Reshaping a nanobody against a PhnB-like protein

How does a binder cover methionines and aromatic rings while satisfying the polar groups beside them? That is the problem posed by this site on a PhnB-like domain-containing protein from Bacteroidota. All structures and binding effects here are computed, not measured.

Target sequence: MIKLNTYINFKNNECLGAMEFYQSILGGNLNVMSVKGSPMEDAFPDGINILHADLTGDDFTIQGTDIANPDVEATNGIVSITLNCPNLEDMRNKFARLSEGGKTVHPIMTFFAGSMGNVVDKYGVRWGIFTEEKE

Starting nanobody: QVQLVESGGGLVQAGGSLRLSCAASGSTISDYYMGWYRQAPGKQRDFLAVIDLVVNTIYADSVKGRFTISRDNAKNTAYLQMNSLKVEDTAVYYCAALDVITTGKLYWGQGTQVTVSS

Folding the sequences together gives this model.
Amino acid sequence: MIKLNTYINFKNNECLGAMEFYQSILGGNLNVMSVKGSPMEDAFPDGINILHADLTGDDFTIQGTDIANPDVEATNGIVSITLNCPNLEDMRNKFARLSEGGKTVHPIMTFFAGSMGNVVDKYGVRWGIFTEEKE
Amino acid sequence: QVQLVESGGGLVQAGGSLRLSCAASGSTISDYYMGWYRQAPGKQRDFLAVIDLVVNTIYADSVKGRFTISRDNAKNTAYLQMNSLKVEDTAVYYCAALDVITTGKLYWGQGTQVTVSS
């Protein structure tokens, strides 16, 4: 069975902070392997903190790393992670949390399929936060 | 536990190319960072390359631009493409797999000899 996962290449050693931030919003189990103390520590340049991080919930997996090639370009909004929230209260809470220190791209608005808002969070990750509920 | 078997070593003239393969069994490599090391006679085992679960790679300065690590999760295999080989590349080459999800342990293959003649 094919499953899709999000794999985030963080810059500026932001992986741990970002993954803890997502855990605080989404829940889930966060597992982290640091470069320091790992069997491959000497393989990585100084100043790279997180080899791998994995946040796993019942219905999602988000993975991240600090080891990204310096030539990796940001997606510039081509890709968004969409959260399908059970109700308006949950959607508003997650929208507010993810927008902390970030940029609102589109405020929450109701339309024919429900309600949605778009944000780029403080780590540069773009989110669409949606619920089928209106009003 | 993952088990690793290297192949593709041999004798090659300087300036030539070789492609090493690291076939894994006992576990899928999808949860492992895959790496290559080498050990020349009388020297310590040296890091060459590592690839993460997806696409990010790190190379030792001595091989950057000449060697390319890759992975094929469907074949449960990692590769090292070695171009522009030099006599100083003569060594036993080892595949390594780092379990970044569960154990944090590094697992080794038995090695394959690469000999570069002038």
């Amino acid at each position: 069975m094919i499953k899709l996962n999000t794999y985030i290449n963080f810059k500026n050693n932001e992986c741990l902070g970002a993954m803890e931030f997502y855990q605080s919003i989404l829940g889930g189990n966060l597992n982290v392997m640091s470069v320091k103390g790992s069997p491959m520590e000497d393989a990585f340049p100084d100043g790279i903190n997180i080899l791998h991080a994995d946040l796993t919930g019942d219905d999602f997996t988000i993975q991240g790393t600090d080891i990204a090639n310096p030539d990796v370009e940001a997606t510039n909004g081509i890709v968004s992670i969409t959260l399908n929230c059970p109700n308006l209260e949950d959607m508003r809470n997650k929208f507010a949390r993810l927008s902390e220190g970030g940029k609102t791209v589109h405020p929450i608005m109701t339309f024919f399929a429900g309600s949605m808002g778009n944000v780029v969070d403080k780590y540069g990750v773009r989110w669409g936060i949606f619920t089928e509920e209106k009003e | 536990q993952v088990q690793l078997v290297e192949s593709g070593g041999g004798l090659v003239q300087a300036g030539g190319s070789l492609r090493l393969s690291c076939a894994a069994s006992g576990s899928t490599i999808s949860d492992y960072y895959m790496g290559w090391y080498r050990q020349a006679p009388g020297k310590q085992r040296d890091f060459l390359a590592v690839i993460d679960l997806v696409v990010n790679t790190i190379y030792a300065d001595s091989v950057k631009g000449r060697f390319t690590i890759s992975r094929d999760n469907a074949k449960n295999t990692a590769y090292l493409q070695m171009n522009s080989l030099k006599v100083e590349d003569t060594a036993v080459y080892y595949c390594a797999a780092l379990d970044v999800i569960t154990t944090g342990k590094l697992y080794w293959g038995q090695g394959t000899q690469v000999t570069v003649s002038s």

Numbering runs sequentially along each chain, not by an antibody scheme. Edits are always in the binder, and each candidate is built on the best design so far.

If we introduce Y33K and G35N, we see much looser predicted binding. In CDR1, Y33 hydrogen-bonds to the backbone of target L51 and rests against target L51, H52 and I67, while G35 grazes target M40. The candidate has no reliable pose, and either edit could be responsible.

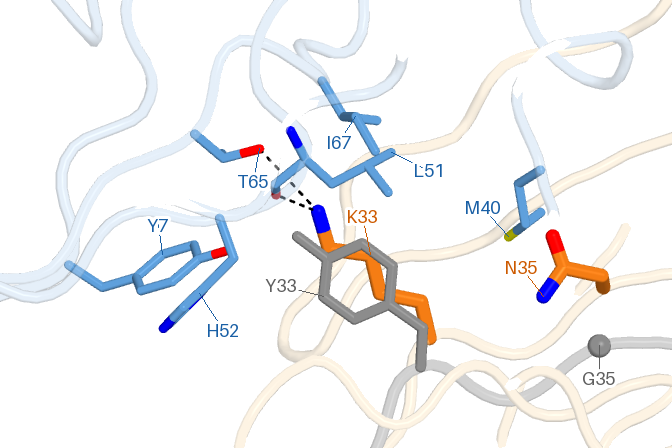
Y33K and G35N near target M40, L51, H52 and I67, with old side chains gray, new ones orange and target residues blue. Here and below, any dashes link polar atoms that lie close in one sampled model; a bond that most other predictions lack is treated as absent in the text.

The takeaway for N56K with D99F is that predicted binding deteriorates sharply. In CDR2, N56 hydrogen-bonds to target N9 and lies against target I67 and A68; in CDR3, D99 only brushes target M33. No dependable pose emerges. Lysine may be too long to replace the amide, though the phenylalanine could also matter.

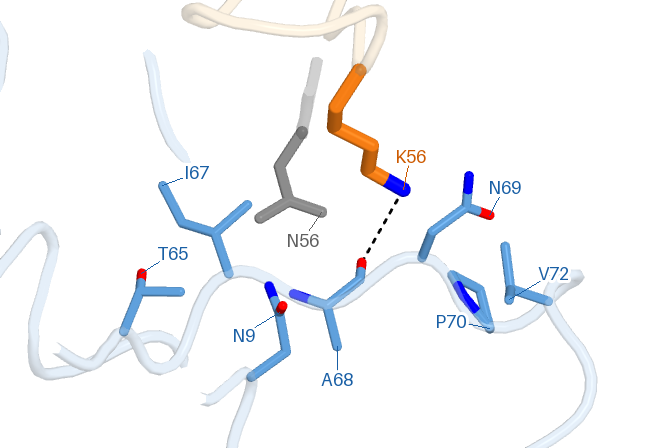
N56K beside target N9, I67 and A68.

For G35M, the forecast is far looser binding than the best design so far. This edit alone leaves the pose uncertain. Glycine sits close to target M40, so there is probably little room for a side chain, which would also fit G35N.

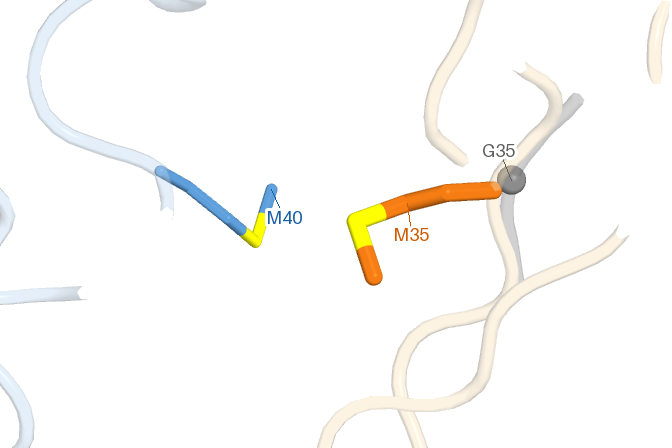
G35M beside target M40.

The binder with Y33V and I101T is expected to bind more avidly. Valine gives up the tyrosine's contacts and just reaches target M40, while T101 in CDR3 keeps isoleucine's contact with target H52. Binder I58 gains target I67, but binder D52 loses target Y7 and binder L53 loses target H52. These contacts do not explain the gain. Both edits carry forward.

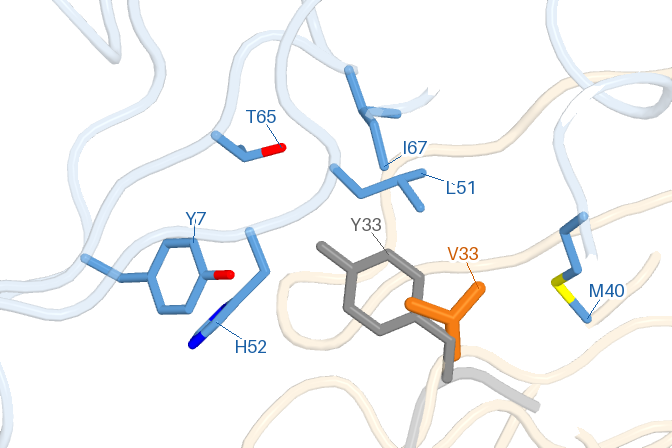
Y33V near target M40, L51, H52 and I67.

With N56D, the binder is predicted to hold the target much less firmly. No trustworthy pose remains. Aspartate has nearly asparagine's shape but is charged and cannot donate a side-chain hydrogen bond, so the pairing with target N9 probably needs the neutral amide.

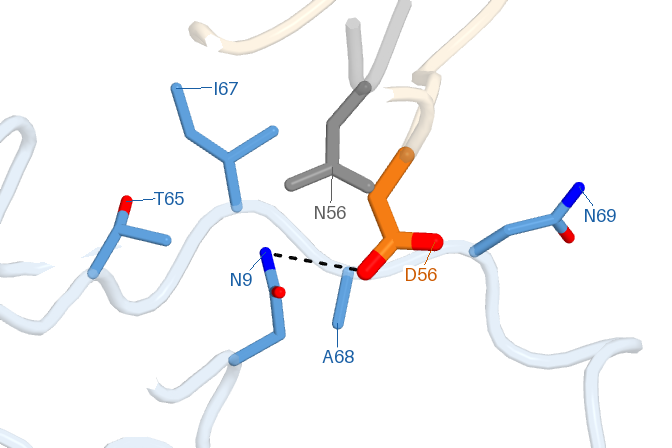
N56D beside target N9, I67 and A68.

If we introduce N56W and L98I, modelled binding becomes far looser. Tryptophan replaces the amide facing target N9 with a bulky ring, and isoleucine reshapes a CDR3 side chain that nestles against target M33, P39 and M40. The pose is unresolved, and either change could disturb the fit.

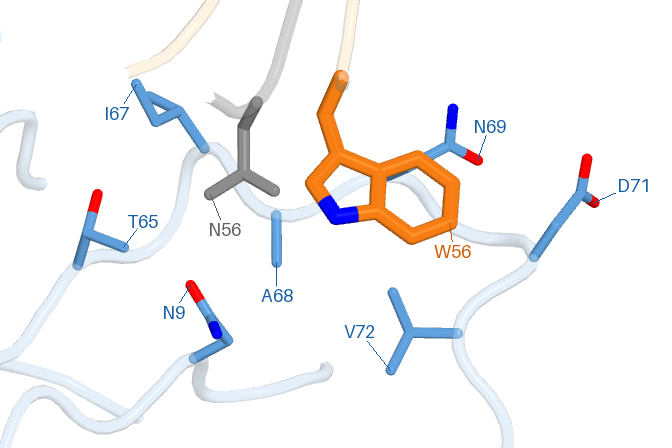
N56W beside target N9, I67 and A68.

For D52E with A96L, the takeaway is a steep drop in predicted binding. D52 in CDR2 touches target I67, and A96 in CDR3 skims target M40. Both side chains grow, so crowding is plausible, but there is no convincing pose to confirm it.

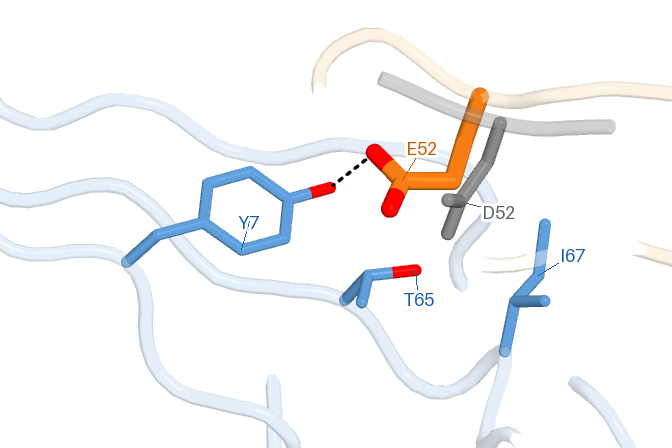
D52E beside target Y7, T65 and I67.

The forecast for V100N with L106Y is much weaker binding. In CDR3, V100 lies against target M33 and H52, its backbone hydrogen-bonding to target N31, while L106 covers target P39 and M40. The candidate cannot be placed reliably. Added polarity or bulk may suit these largely nonpolar contacts poorly.

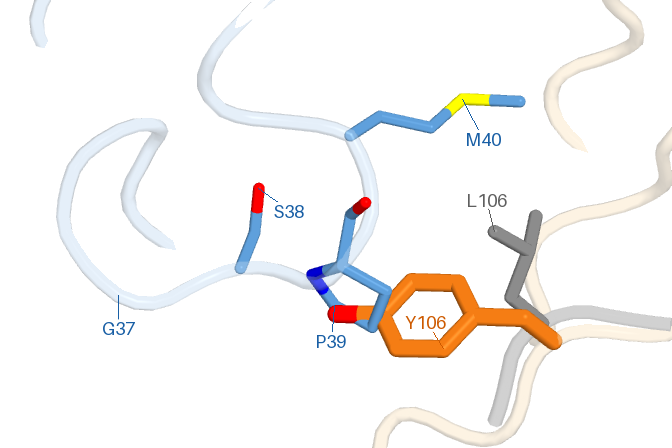
L106Y laid onto the earlier design's pose, beside target P39 and M40.

The binder with T28S and I58N should bind more avidly, by prediction. Position 28 in CDR1 has no lasting target contact either way. In CDR2, position 58 trades contacts with target F44, P45 and I67 for a hydrogen bond to the backbone of target A43. Binder V50 also gains target A43, while binder T101 eases off target H52. The new bond is a plausible cause, though not isolated. Both edits carry forward.

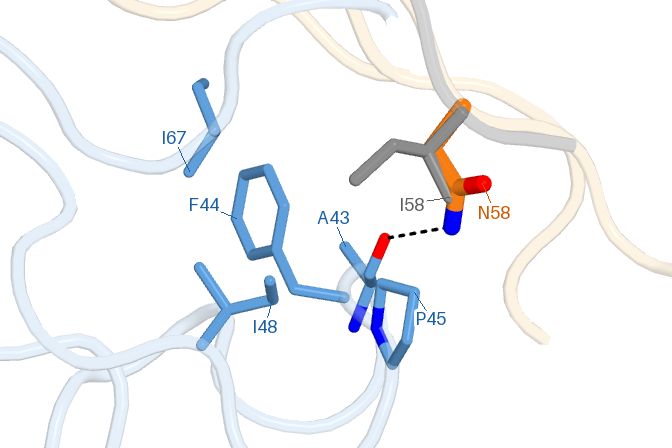
I58N beside target A43, F44 and P45.

With T101V, the modelled binder holds the target about as firmly. Both side chains only graze target N31, H52 and D54, so the hydroxyl seems to matter little. Threonine stays.

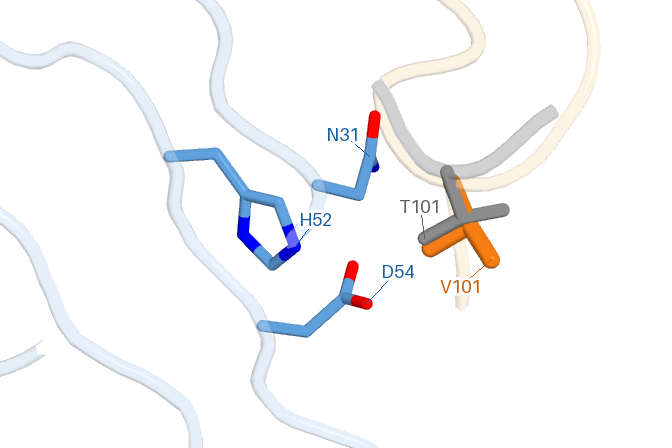
T101V beside target N31, H52 and D54.

If we introduce V50F and V54I, we see much looser predicted binding. Both CDR2 positions keep their partners: target A43 and F44 for position 50, target Y7 for 54. Despite small gains elsewhere, binder L98 loses target M33 and binder V100 loses its bond to target N31. The added bulk may shift how the binder sits.

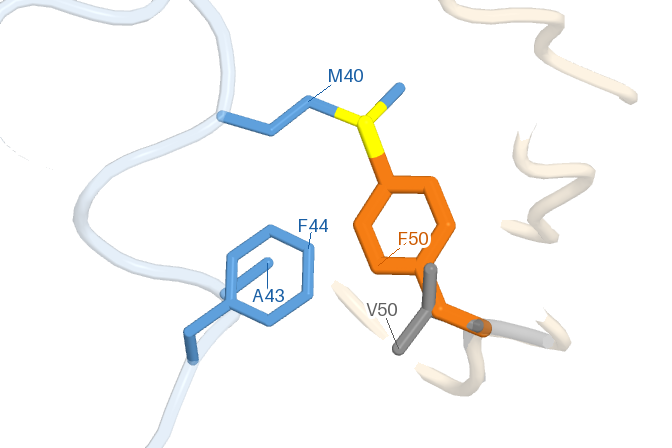
V50F beside target M40, A43 and F44.

The takeaway for N56S with T101L is that computed binding deteriorates greatly. Serine keeps only target A68, losing target I67 and the bond to target N9. Leucine settles against target H52 and D54, but binder V100 loses its bond to target N31. Extra packing apparently cannot compensate, and serine may be too short to stand in for asparagine.

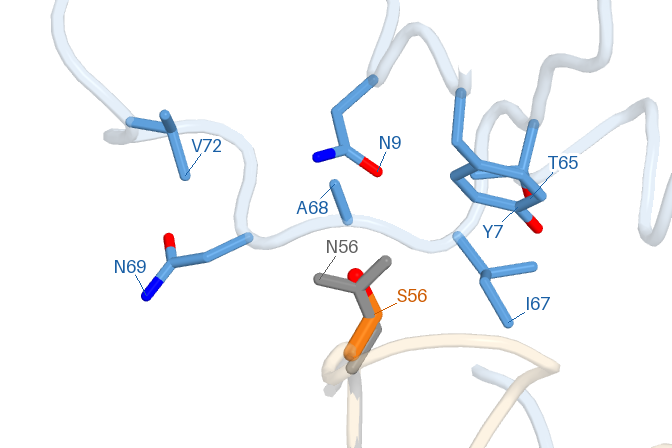
N56S beside target N9, I67 and A68.

For L53T with L98W, the forecast is far looser binding. In CDR2, threonine gives up leucine's light touches on target Y7, H52 and Q63. Tryptophan keeps target M33, P39 and M40 and adds target S38 and L51. Yet the bonds to target N9 and N31 vanish, and binder V100 leaves target H52. The large ring may gain surface by displacing other contacts.

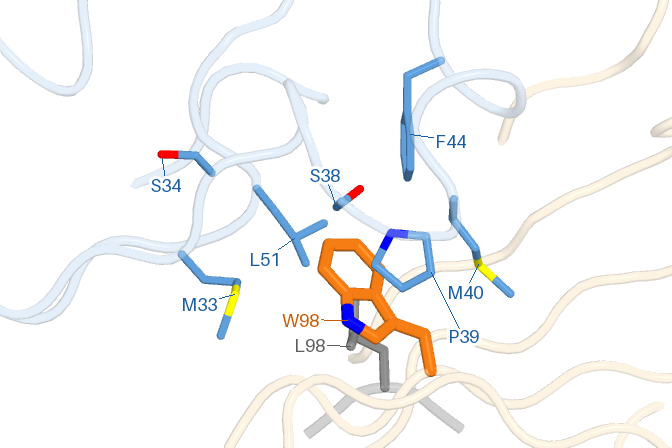
L98W beside target M33, S38, P39, M40 and L51.

The binder with D52N is expected to bind about as avidly as the best design so far. There, D52 again hydrogen-bonds to target Y7. Asparagine keeps that bond but loses target I67, while binder N56 trades contact with target A68 for a bond to the backbone of target I67. The charge seems dispensable, but aspartate stays.

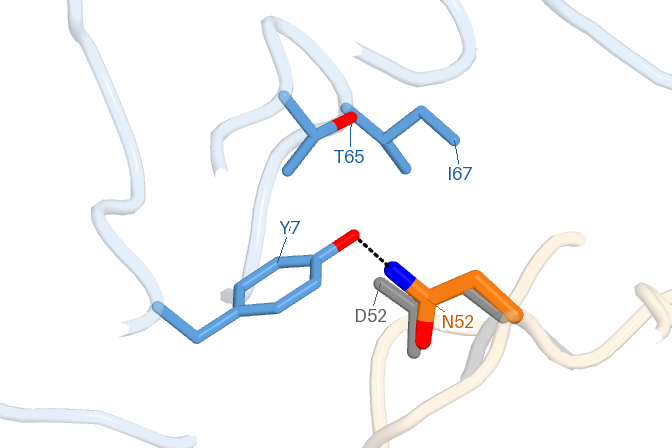
D52N beside target Y7, T65 and I67.

With V54Y and T101K, the binder is predicted to hold the target less firmly. Tyrosine stays against target Y7 and adds a hydrogen bond to target Q63, while lysine only skims target H52, D54 and Q63. Framework residue F47 gains target D42. These contacts leave the decline unexplained.

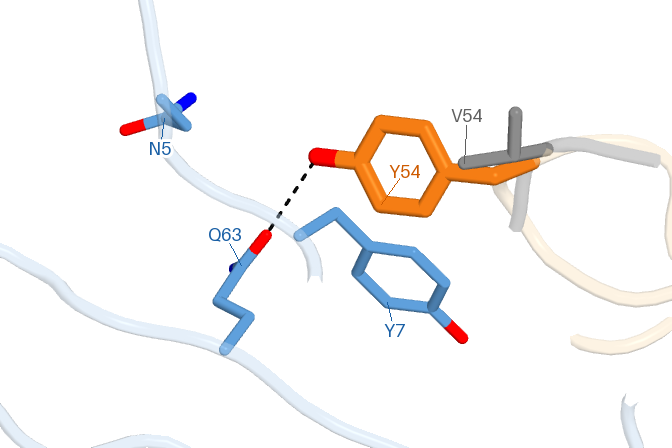
V54Y beside target N5, Y7 and Q63.

If we introduce V55G, we see tighter predicted binding. Neither residue has a steady target contact, but neighbouring binder L53 now rests against target Y7. Glycine permits backbone angles that valine disfavors, so it may let CDR2 settle more comfortably. This edit carries forward.

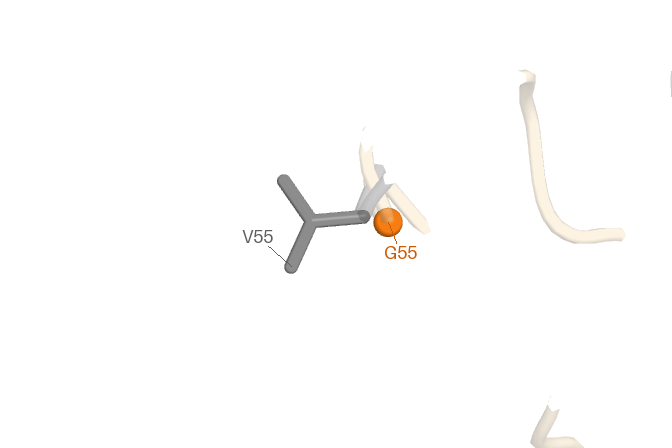
V55G, with no target residue close enough to be drawn.

The takeaway for G35Y with L106T is a large loss of predicted binding. A ring replaces the glycine near target M40, and a smaller, polar residue replaces the leucine over target P39 and M40. No credible pose results. This fits the crowding inferred at position 35, though L106T may contribute.

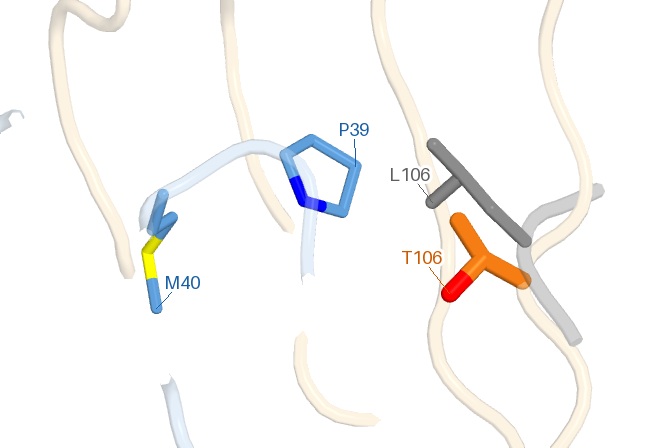
L106T beside target P39 and M40.

The best design overall carries T28S, Y33V, V55G, I58N and I101T. It is predicted to bind far better than the starting nanobody, with a confidently modelled interface.

Final sequence: QVQLVESGGGLVQAGGSLRLSCAASGSSISDYVMGWYRQAPGKQRDFLAVIDLVGNTNYADSVKGRFTISRDNAKNTAYLQMNSLKVEDTAVYYCAALDVTTTGKLYWGQGTQVTVSS

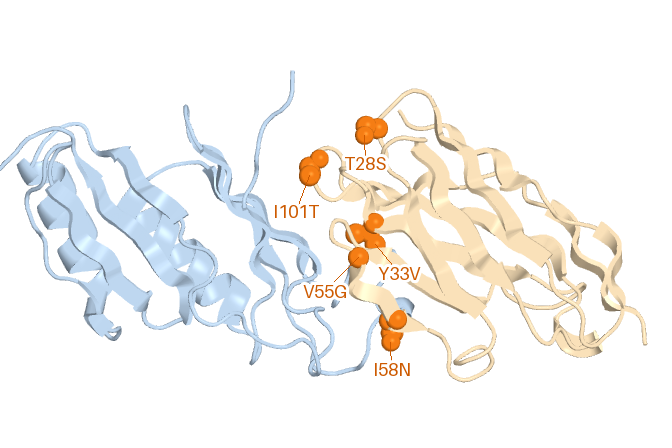
The final complex, with the target pale blue, the binder pale orange and side chains that differ from the start as orange spheres.

What does this target want? The predictions favor moderately sized aliphatic side chains around its methionines: binder L98, V100 and L106 over target M33, P39, M40 and H52, with binder V33 beside target M40. Binder F47 and V50 cover target A43 and F44, while binder L53 and V54 meet target Y7.

For polar contacts, they favor asparagine at binder position 56, facing target N9, and at 58, facing the backbone of target A43, although the evidence for 58 comes from a paired edit. Binder position 52 accepts aspartate or asparagine, 101 accepts threonine or valine, and 55 prefers glycine to valine.

The predictions argue against adding a side chain at binder position 35 or replacing binder N56. Extra bulk at binder positions 50, 52, 54, 96, 98 and 106 also looks risky, though it appears only in paired edits. On this site, more contact does not by itself mean tighter predicted binding.